The target was a DUF2917 domain-containing protein from Geobacteraceae.

Target sequence, possibly a single domain: MEIGLDNGAVLGIDGRGQGFVLRCLAGCLWVTRGDGRDYFIKAGKTMEFGRSDSVVVEAWGEARVLFVTPVGKEREGIVAPAWHLVSTP

Starting nanobody, numbered sequentially like the target: QVQLVESGGGLVQAGGSLRLSCAASGISLSYAGMAWYRQDPGKQRALVARIFMSGLTLYDDSVKGRFTISRDNAKNTVHLQMNSLKPEDTAVYYCNAADPEYEARYWGQGTQVTVSS

Predicted structure:
Amino acid sequence: MEIGLDNGAVLGIDGRGQGFVLRCLAGCLWVTRGDGRDYFIKAGKTMEFGRSDSVVVEAWGEARVLFVTPVGKEREGIVAPAWHLVSTP
Amino acid sequence: QVQLVESGGGLVQAGGSLRLSCAASGISLSYAGMAWYRQDPGKQRALVARIFMSGLTLYDDSVKGRFTISRDNAKNTVHLQMNSLKPEDTAVYYCNAADPEYEARYWGQGTQVTVSS
């Protein structure tokens, strides 16, 4: 599933019950996952998140993001994590 | 020559309050992500509070409801209001600015917060 984000948009993602992989297709993403660290995901890069991660993503620039099935979970089909748009610029 | 300068730290009794301030120069906070981190001796810095470009805030669970991060873009400052302080909050607190487009992070020199029981 691909999501377009305007610059400054914030997406909250709950990995509850399953992990997910986030791929940045355009723009740059500023990400936290509840571990006391921040991460940058630029276009062409991916990051895997676990089932218990509490993920918040801010788009820097106009961004496109893709949810990808984690390795070893392909048999479960593509199930988008629970996500919501927290704010729009 | 980005510079971040923290102030407002000090010694306070448990249950008390402090307000940390971070003044930025060489970077506009309107175009940066801002955060407060803490560092305990021998440990990596850990995120305490974060304010996004949108104004959304994020807190570590241990401080949620007690600490408030805020930003004053006109004064180019960010603040951490620390209420109901506990001895466990004792640490060096660092102001952090992030520019994800250039993958740049900037840090202040830190301000000591000491909470006595």

Nothing here was tested at the bench: all structures and effects on binding are computed predictions.

## Mutant 1: F52Y, M53R

The CDR2 mutations F52Y and M53R were together predicted to improve binding. The starting nanobody had no reliable placement on the target, whereas this mutant did. Y52 lay against the target's V10, W30, V56 and E58. R53 formed a salt bridge and a backbone hydrogen bond with target E58, hydrogen-bonded to N7 and the backbone of A59, and rested on W60. A tyrosine suits such a mixed polar and nonpolar patch, and an arginine complements the glutamate, but their contributions could not be separated. This became the best design so far.

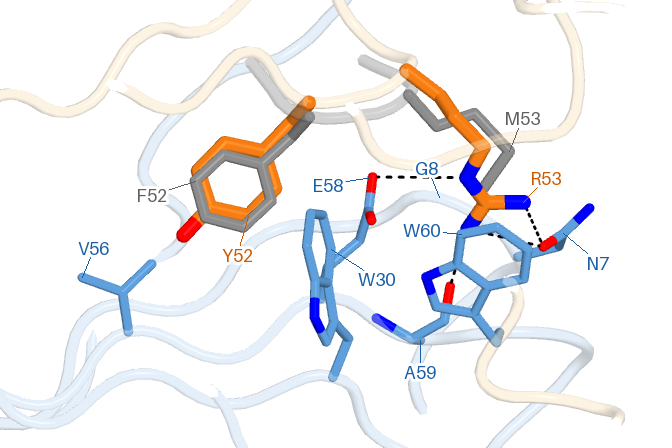
F52Y and M53R near target W30, E58 and W60, with old side chains in gray, new ones in orange and target residues in blue. Each close-up shows one of several predicted models, with close polar atoms joined by dashes; the text counts only contacts that most of the models share.

## Mutant 2: P100V, E103W, R105I

In CDR3, P100V, E103W and R105I were expected to hurt binding badly. P100 had sat against the target's aromatic W30, F40 and W60, E103 against F40 and K42, and R105 had formed a salt bridge with D38. The mutant could not be placed reliably. Putting hydrophobic residues where charges had faced opposite charges was a plausible cause.

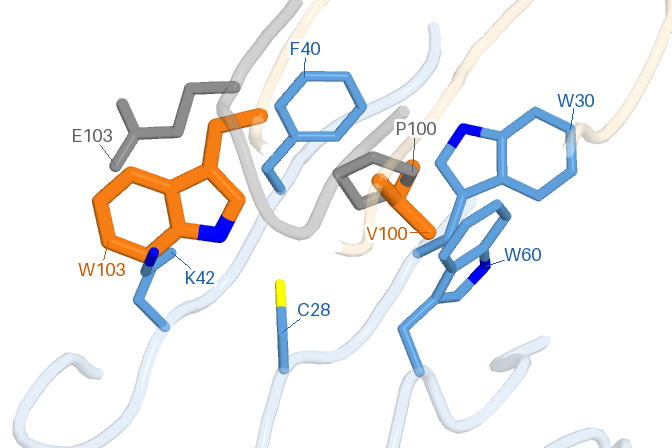
P100V and E103W overlaid on the earlier design's pose, near target W30, F40, K42 and W60.

## Mutant 3: R53M, P100A, R105K

Combining R53M, P100A and R105K was predicted to be strongly deleterious, and no dependable pose emerged. Methionine could not keep R53's salt bridge to target E58, alanine offered the target's aromatic rings less surface than proline, and lysine had fewer hydrogen-bond donors for target D38 than arginine. Which change mattered was unclear.

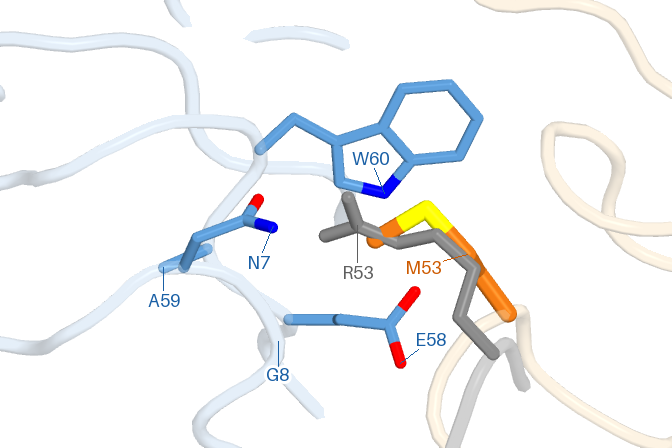
R53M beside target N7, E58 and W60.

## Mutant 4: R53M, A98V, R105K

With R53M, A98V and R105K, the nanobody was expected to be a much weaker binder. A98 in CDR3 had touched target W30 and F40, but the model found no convincing arrangement in which to judge the larger valine. Both arginines had again been replaced, so A98V could not be singled out.

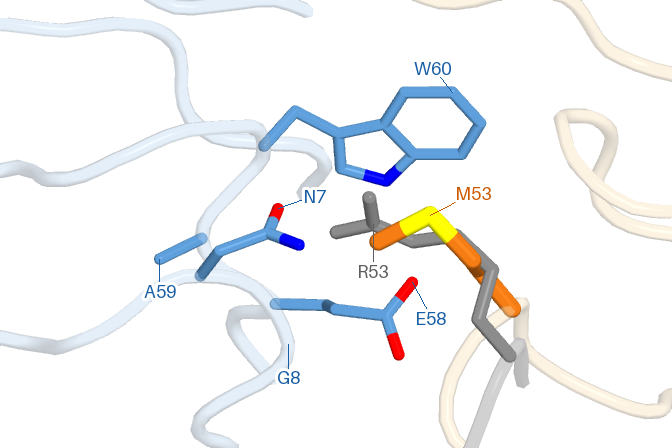
R53M with target E58, A59 and W60.

## Mutant 5: R53M, R105K

R53M and R105K on their own were predicted to impair binding, though less severely than in the previous two mutants. The pose was again uncertain. At this stage the design seemed to depend on at least one of the arginines, which had paired with target E58 and D38 respectively.

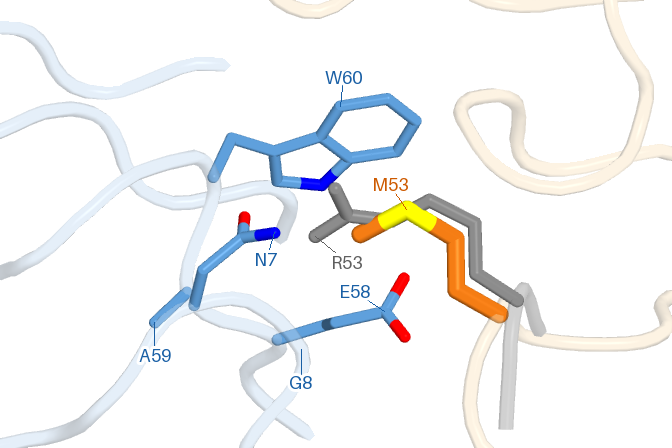
R53M next to target N7, G8 and E58.

## Mutant 6: L56I, R105G

L56I with R105G was predicted to destabilize the complex substantially, leaving no clear binding mode. The binder's L56 in CDR2 had lain on target V10 and V86, and isoleucine kept its hydrophobic character. Glycine, however, removed the whole side chain that had reached target D38 and F40, making it the likelier, though unproven, culprit.

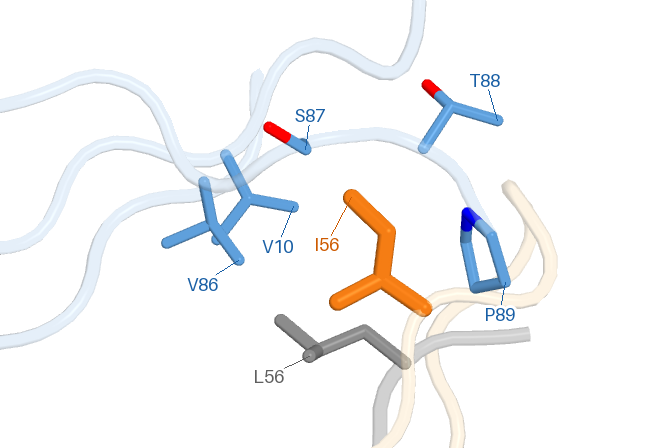
L56I near target V10 and V86.

## Mutant 7: Y31D, R105K

Y31D in CDR1, paired with R105K, was expected to hurt considerably. Y31 had only grazed target W60, while R105 had held the side chain and backbone of D38 and leaned on F40. No reliable pose remained to show why the loss was so large. The best design so far was still mutant 1.

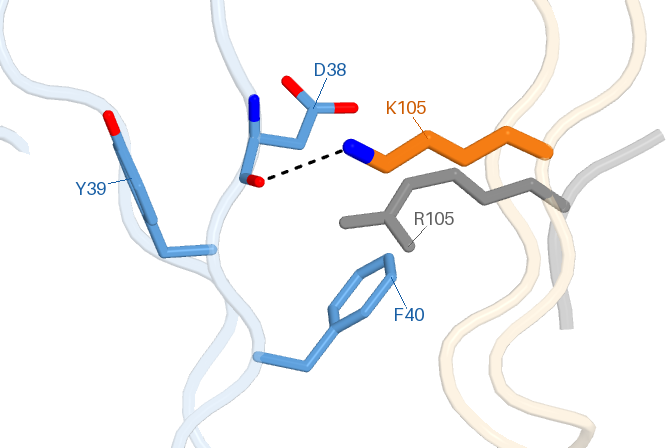
R105K beside target D38, Y39 and F40.

## Mutant 8: G33F, R53N, S54F

A large impairment of binding was predicted for G33F, R53N and S54F, and the mutant found no settled position. G33 had been close to target W30 and W60, and S54 had hydrogen-bonded to target S87. Phenylalanines at these two small positions may have crowded the interface, while asparagine gave up R53's charge pairing with target E58.

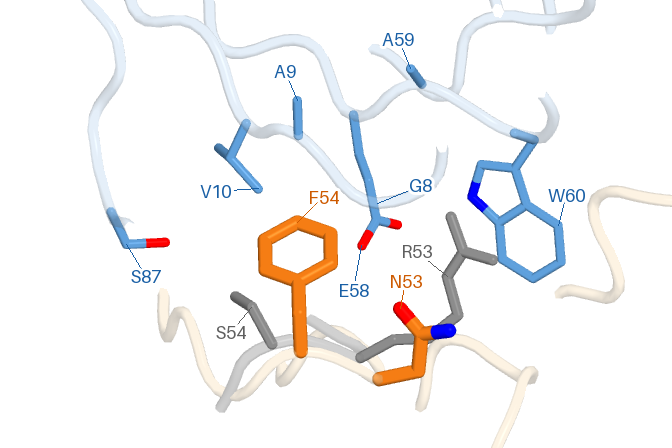
R53N and S54F superimposed on the earlier design's pose, near target G8, E58, W60 and S87.

## Mutant 9: Y31D, A98V, E101Y

Y31D, A98V and E101Y were predicted to be beneficial. D31, like the tyrosine before it, only skimmed target W60. V98 kept alanine's contacts with target W30 and F40, presumably covering those rings more fully. E101 had hardly reached target C28 and W60, whereas Y101 made a backbone hydrogen bond to K42, and the binder's D99 now settled against W60. A better-seated CDR3 was a reasonable explanation, though no single mutation could be credited. All three were carried into the new best design so far.

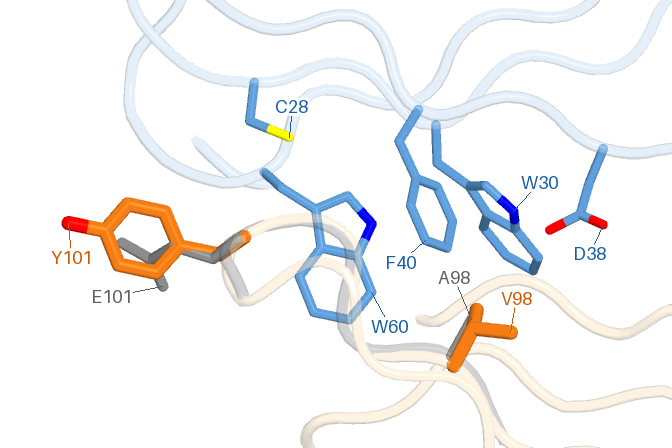
A98V and E101Y with target C28, W30, F40 and W60.

## Mutant 10: A32E, S54G

The pair A32E and S54G was predicted to be highly deleterious. The binder's residue 32 still only brushed target W60, and G54 retained serine's backbone hydrogen bond to target E58. Elsewhere, the binder's R50 stopped packing against target D38. These small differences did not explain so large a drop.

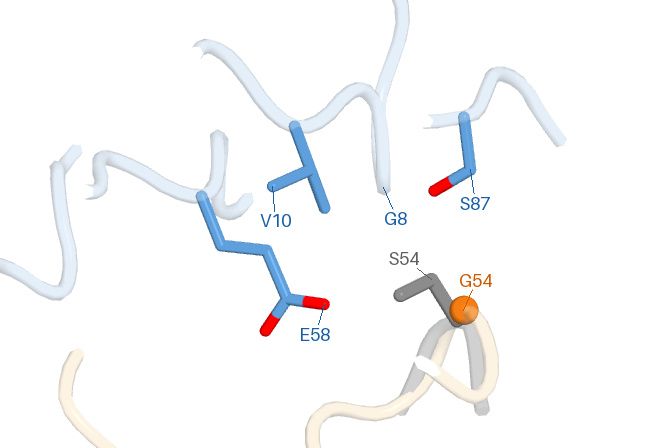
S54G near target G8, V10, E58 and S87.

## Mutant 11: R50I, Y52I, R53F

R50I, Y52I and R53F were expected to make a far weaker binder, and no trustworthy pose was found. R50 had lain across target W30 and T32 and formed a salt bridge with D38, Y52 had hydrogen-bonded to T32, and R53 had paired with E58. The hydrophobic replacements could make none of these polar side-chain interactions, which probably left CDR2 with little to fix its position.

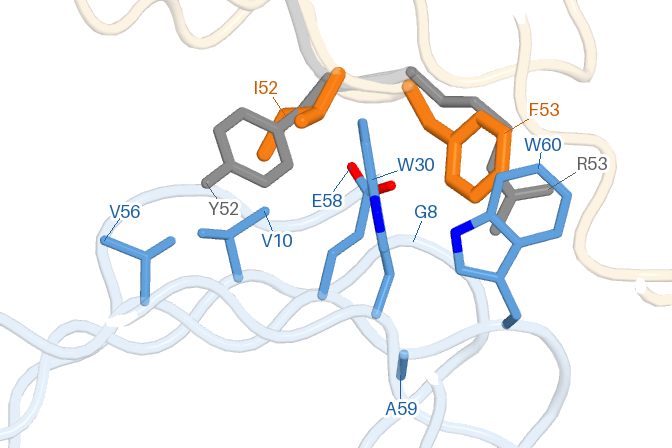
Y52I and R53F laid over the earlier design's pose, near target W30, V56, E58 and W60.

## Mutant 12: R53M, Y101E, R105Q

Together, R53M, Y101E and R105Q were predicted to destabilize the complex severely. The mutant had no dependable placement. It lacked the positive charges that had met target E58 and D38, and it reverted the tyrosine whose backbone had bonded to target K42. The shift toward negative charge likely suited this acidic surface poorly.

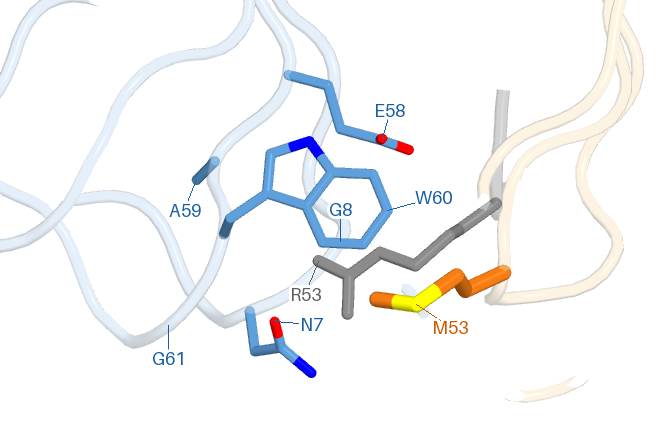
R53M alongside target E58, W60 and G61.

## Mutant 13: R53M, L58T, R105K

R53M, L58T and R105K were predicted to improve binding. M53 lost arginine's salt bridge to target E58 and its bonds to N7 and A59, but kept the backbone hydrogen bond to E58 and the contact with W60. K105 preserved the salt bridge to target D38 and still touched F40. The binder's L58 had been just within reach of target T32, while T58 made no lasting contact.

Nearby, the binder's framework Y37 and CDR2 R50 gained hydrogen bonds to the backbones of target G36 and R37 respectively, and Y52 packed against target T32. R50 no longer packed against target D38, nor D99 against W60.

R53M and R105K had been expected to hurt in mutant 5, so context mattered. Either L58T or the mutations inherited from mutant 9 could have made the difference. This became the best design so far.

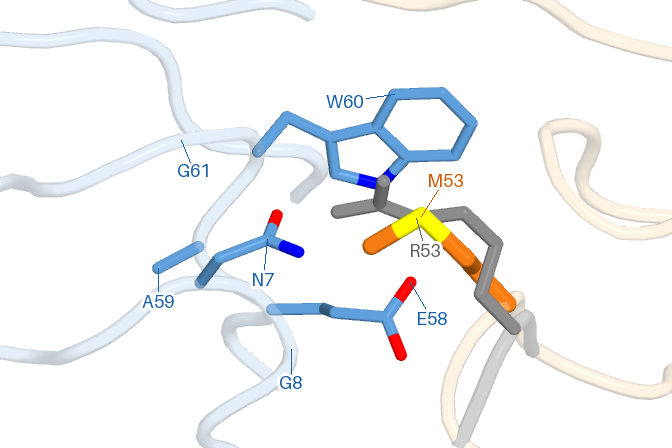
R53M among target N7, E58, A59 and W60.

## Mutant 14: R50K, V98Y, P100R

R50K, V98Y and P100R were expected to hurt greatly, and the pose became uncertain. R50 had bridged target D38 and the backbone of R37 while lying on W30 and T32, a combination that lysine would struggle to reproduce without arginine's flat, branched end. V98 and P100 had both fitted against target W30 and F40, where much larger residues may have lacked room.

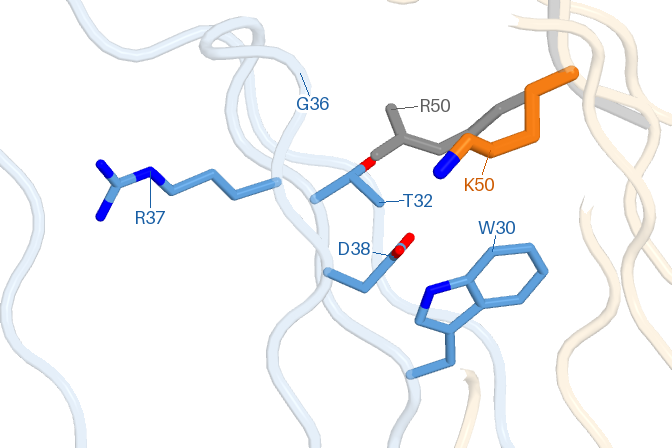
R50K overlaid on the earlier design's pose, near target W30, T32, R37 and D38.

## Mutant 15: A32Y, P100A

The nanobody carrying A32Y and P100A was expected to be a stronger binder. Y32 only grazed target W60, as alanine had, and A100 kept proline's contacts with target W30, F40 and W60. The contacts therefore did not explain the gain, although they suggested that a small nonpolar side chain was enough at position 100. Both mutations were kept in the best design so far.

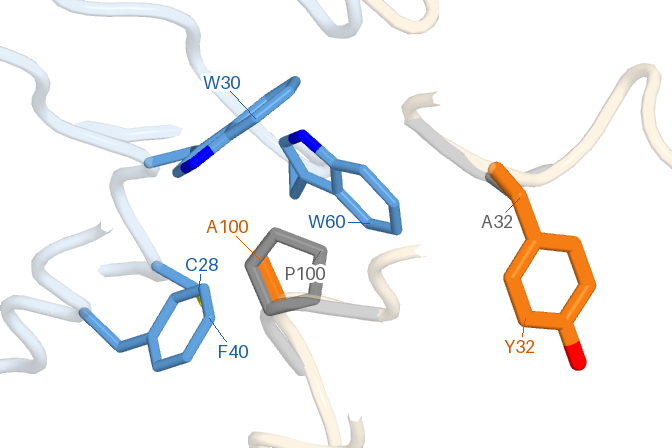
A32Y and P100A with target W30, F40 and W60.

## Mutant 16: Y52G, S54T, Y101F

Y52G, S54T and Y101F were predicted to impair binding sharply. Y52 had covered target W30, T32, V56 and E58 and hydrogen-bonded to T32, whereas glycine scarcely reached E58. S54 had nestled against target G8 and T88 and hydrogen-bonded to E58, but threonine only brushed G8. F101 lost the backbone hydrogen bond to target K42.

The binder also shifted, breaking the bonds from its Y37 and R50 to the target backbone and the packing of M53 on E58. Removing the central ring at position 52 was the most obvious suspect, though it was not tested alone.

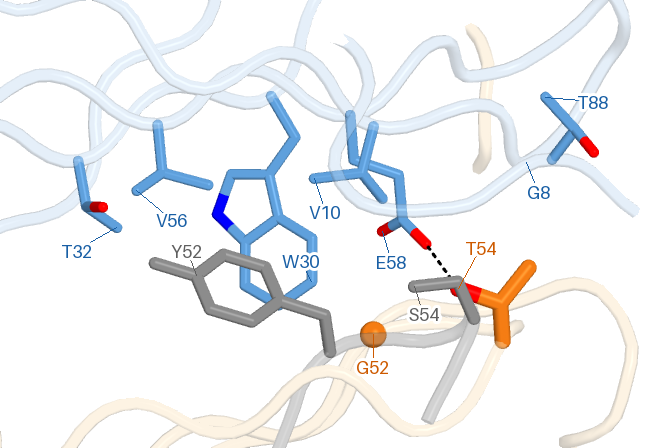
Y52G and S54T near target G8, W30, T32, V56 and E58.

## Mutant 17: L56Y, N96E, D99S

The combination of L56Y, N96E and D99S was predicted to be very deleterious. Y56 extended leucine's contact with target V86 to V10 and V56, and S99 packed on target W60, which aspartate had only skimmed. However, the binder's N96 had been at the edge of target D38, and glutamate placed a negative charge close to that aspartate. Repulsion may well have outweighed the added packing.

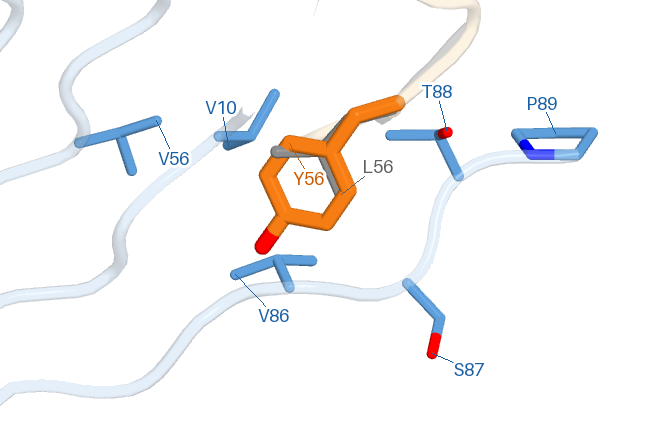
L56Y with target V10, V56 and V86.

## Mutant 18: S28T, L29V, Y102K

S28T and L29V in CDR1, with Y102K in CDR3, were predicted to stabilize the complex. None of these positions had a persistent contact with the target before or after mutation, so any effect was presumably indirect, perhaps through loop shape or overall charge. All three were retained.

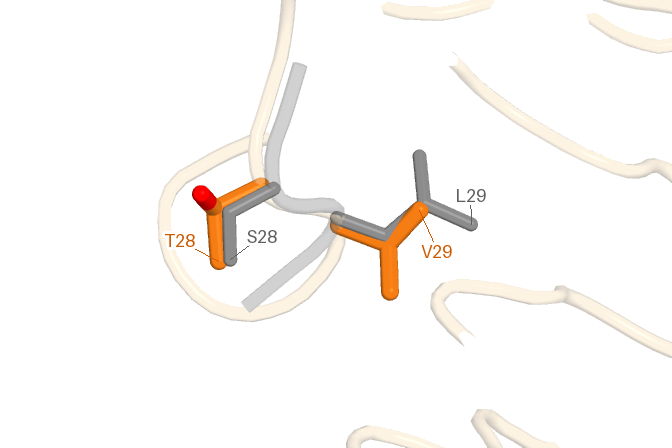
S28T and L29V, with no target residue close enough to be drawn.

## The final design and what the predictions favored

Mutant 18 was the best design overall. It was expected to be a much stronger binder than the starting nanobody, and its interface was modelled with confidence.

Final sequence: QVQLVESGGGLVQAGGSLRLSCAASGITVSDYGMAWYRQDPGKQRALVARIYMSGLTTYDDSVKGRFTISRDNAKNTVHLQMNSLKPEDTAVYYCNAVDAYKEAKYWGQGTQVTVSS

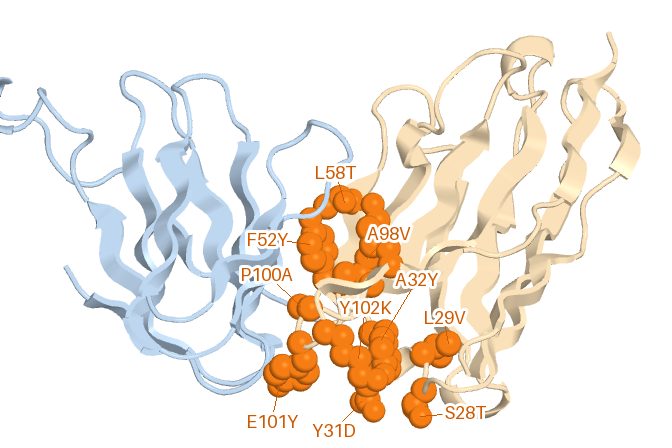
The whole final complex, with the target in pale blue, the binder in pale orange and side chains that differ from the start as orange spheres.

The predictions favored an interface carried by CDR2 and CDR3 around the target's aromatic W30, F40 and W60. In CDR2, they favored arginine at 50 to cover target W30 and reach R37 and D38, tyrosine at 52 to pack on W30 and bond to T32, and a small serine at 54 to bond to E58. Position 53 accepted arginine or, in the later background, methionine, both long enough to lie on target W60. The binder's L56 met target V86, while framework Y37 and L47 held target G36.

In CDR3, compact nonpolar residues such as V98 and A100 suited the target's rings. Y101 ended up against target C28 and W60, with hydrogen bonds to K42 and the backbones of W60 and G61. Complementary charges completed the site, with E103 facing target K42 and lysine or arginine at 105 facing D38.

The predictions argued against a negative charge near target D38, an uncharged residue at 105, replacing R50 or Y52, and bulky side chains at 33, 54, 98 or 100. Each warning came from mutants with several changes, so all were inferences, best rechecked whenever the surrounding sequence changes.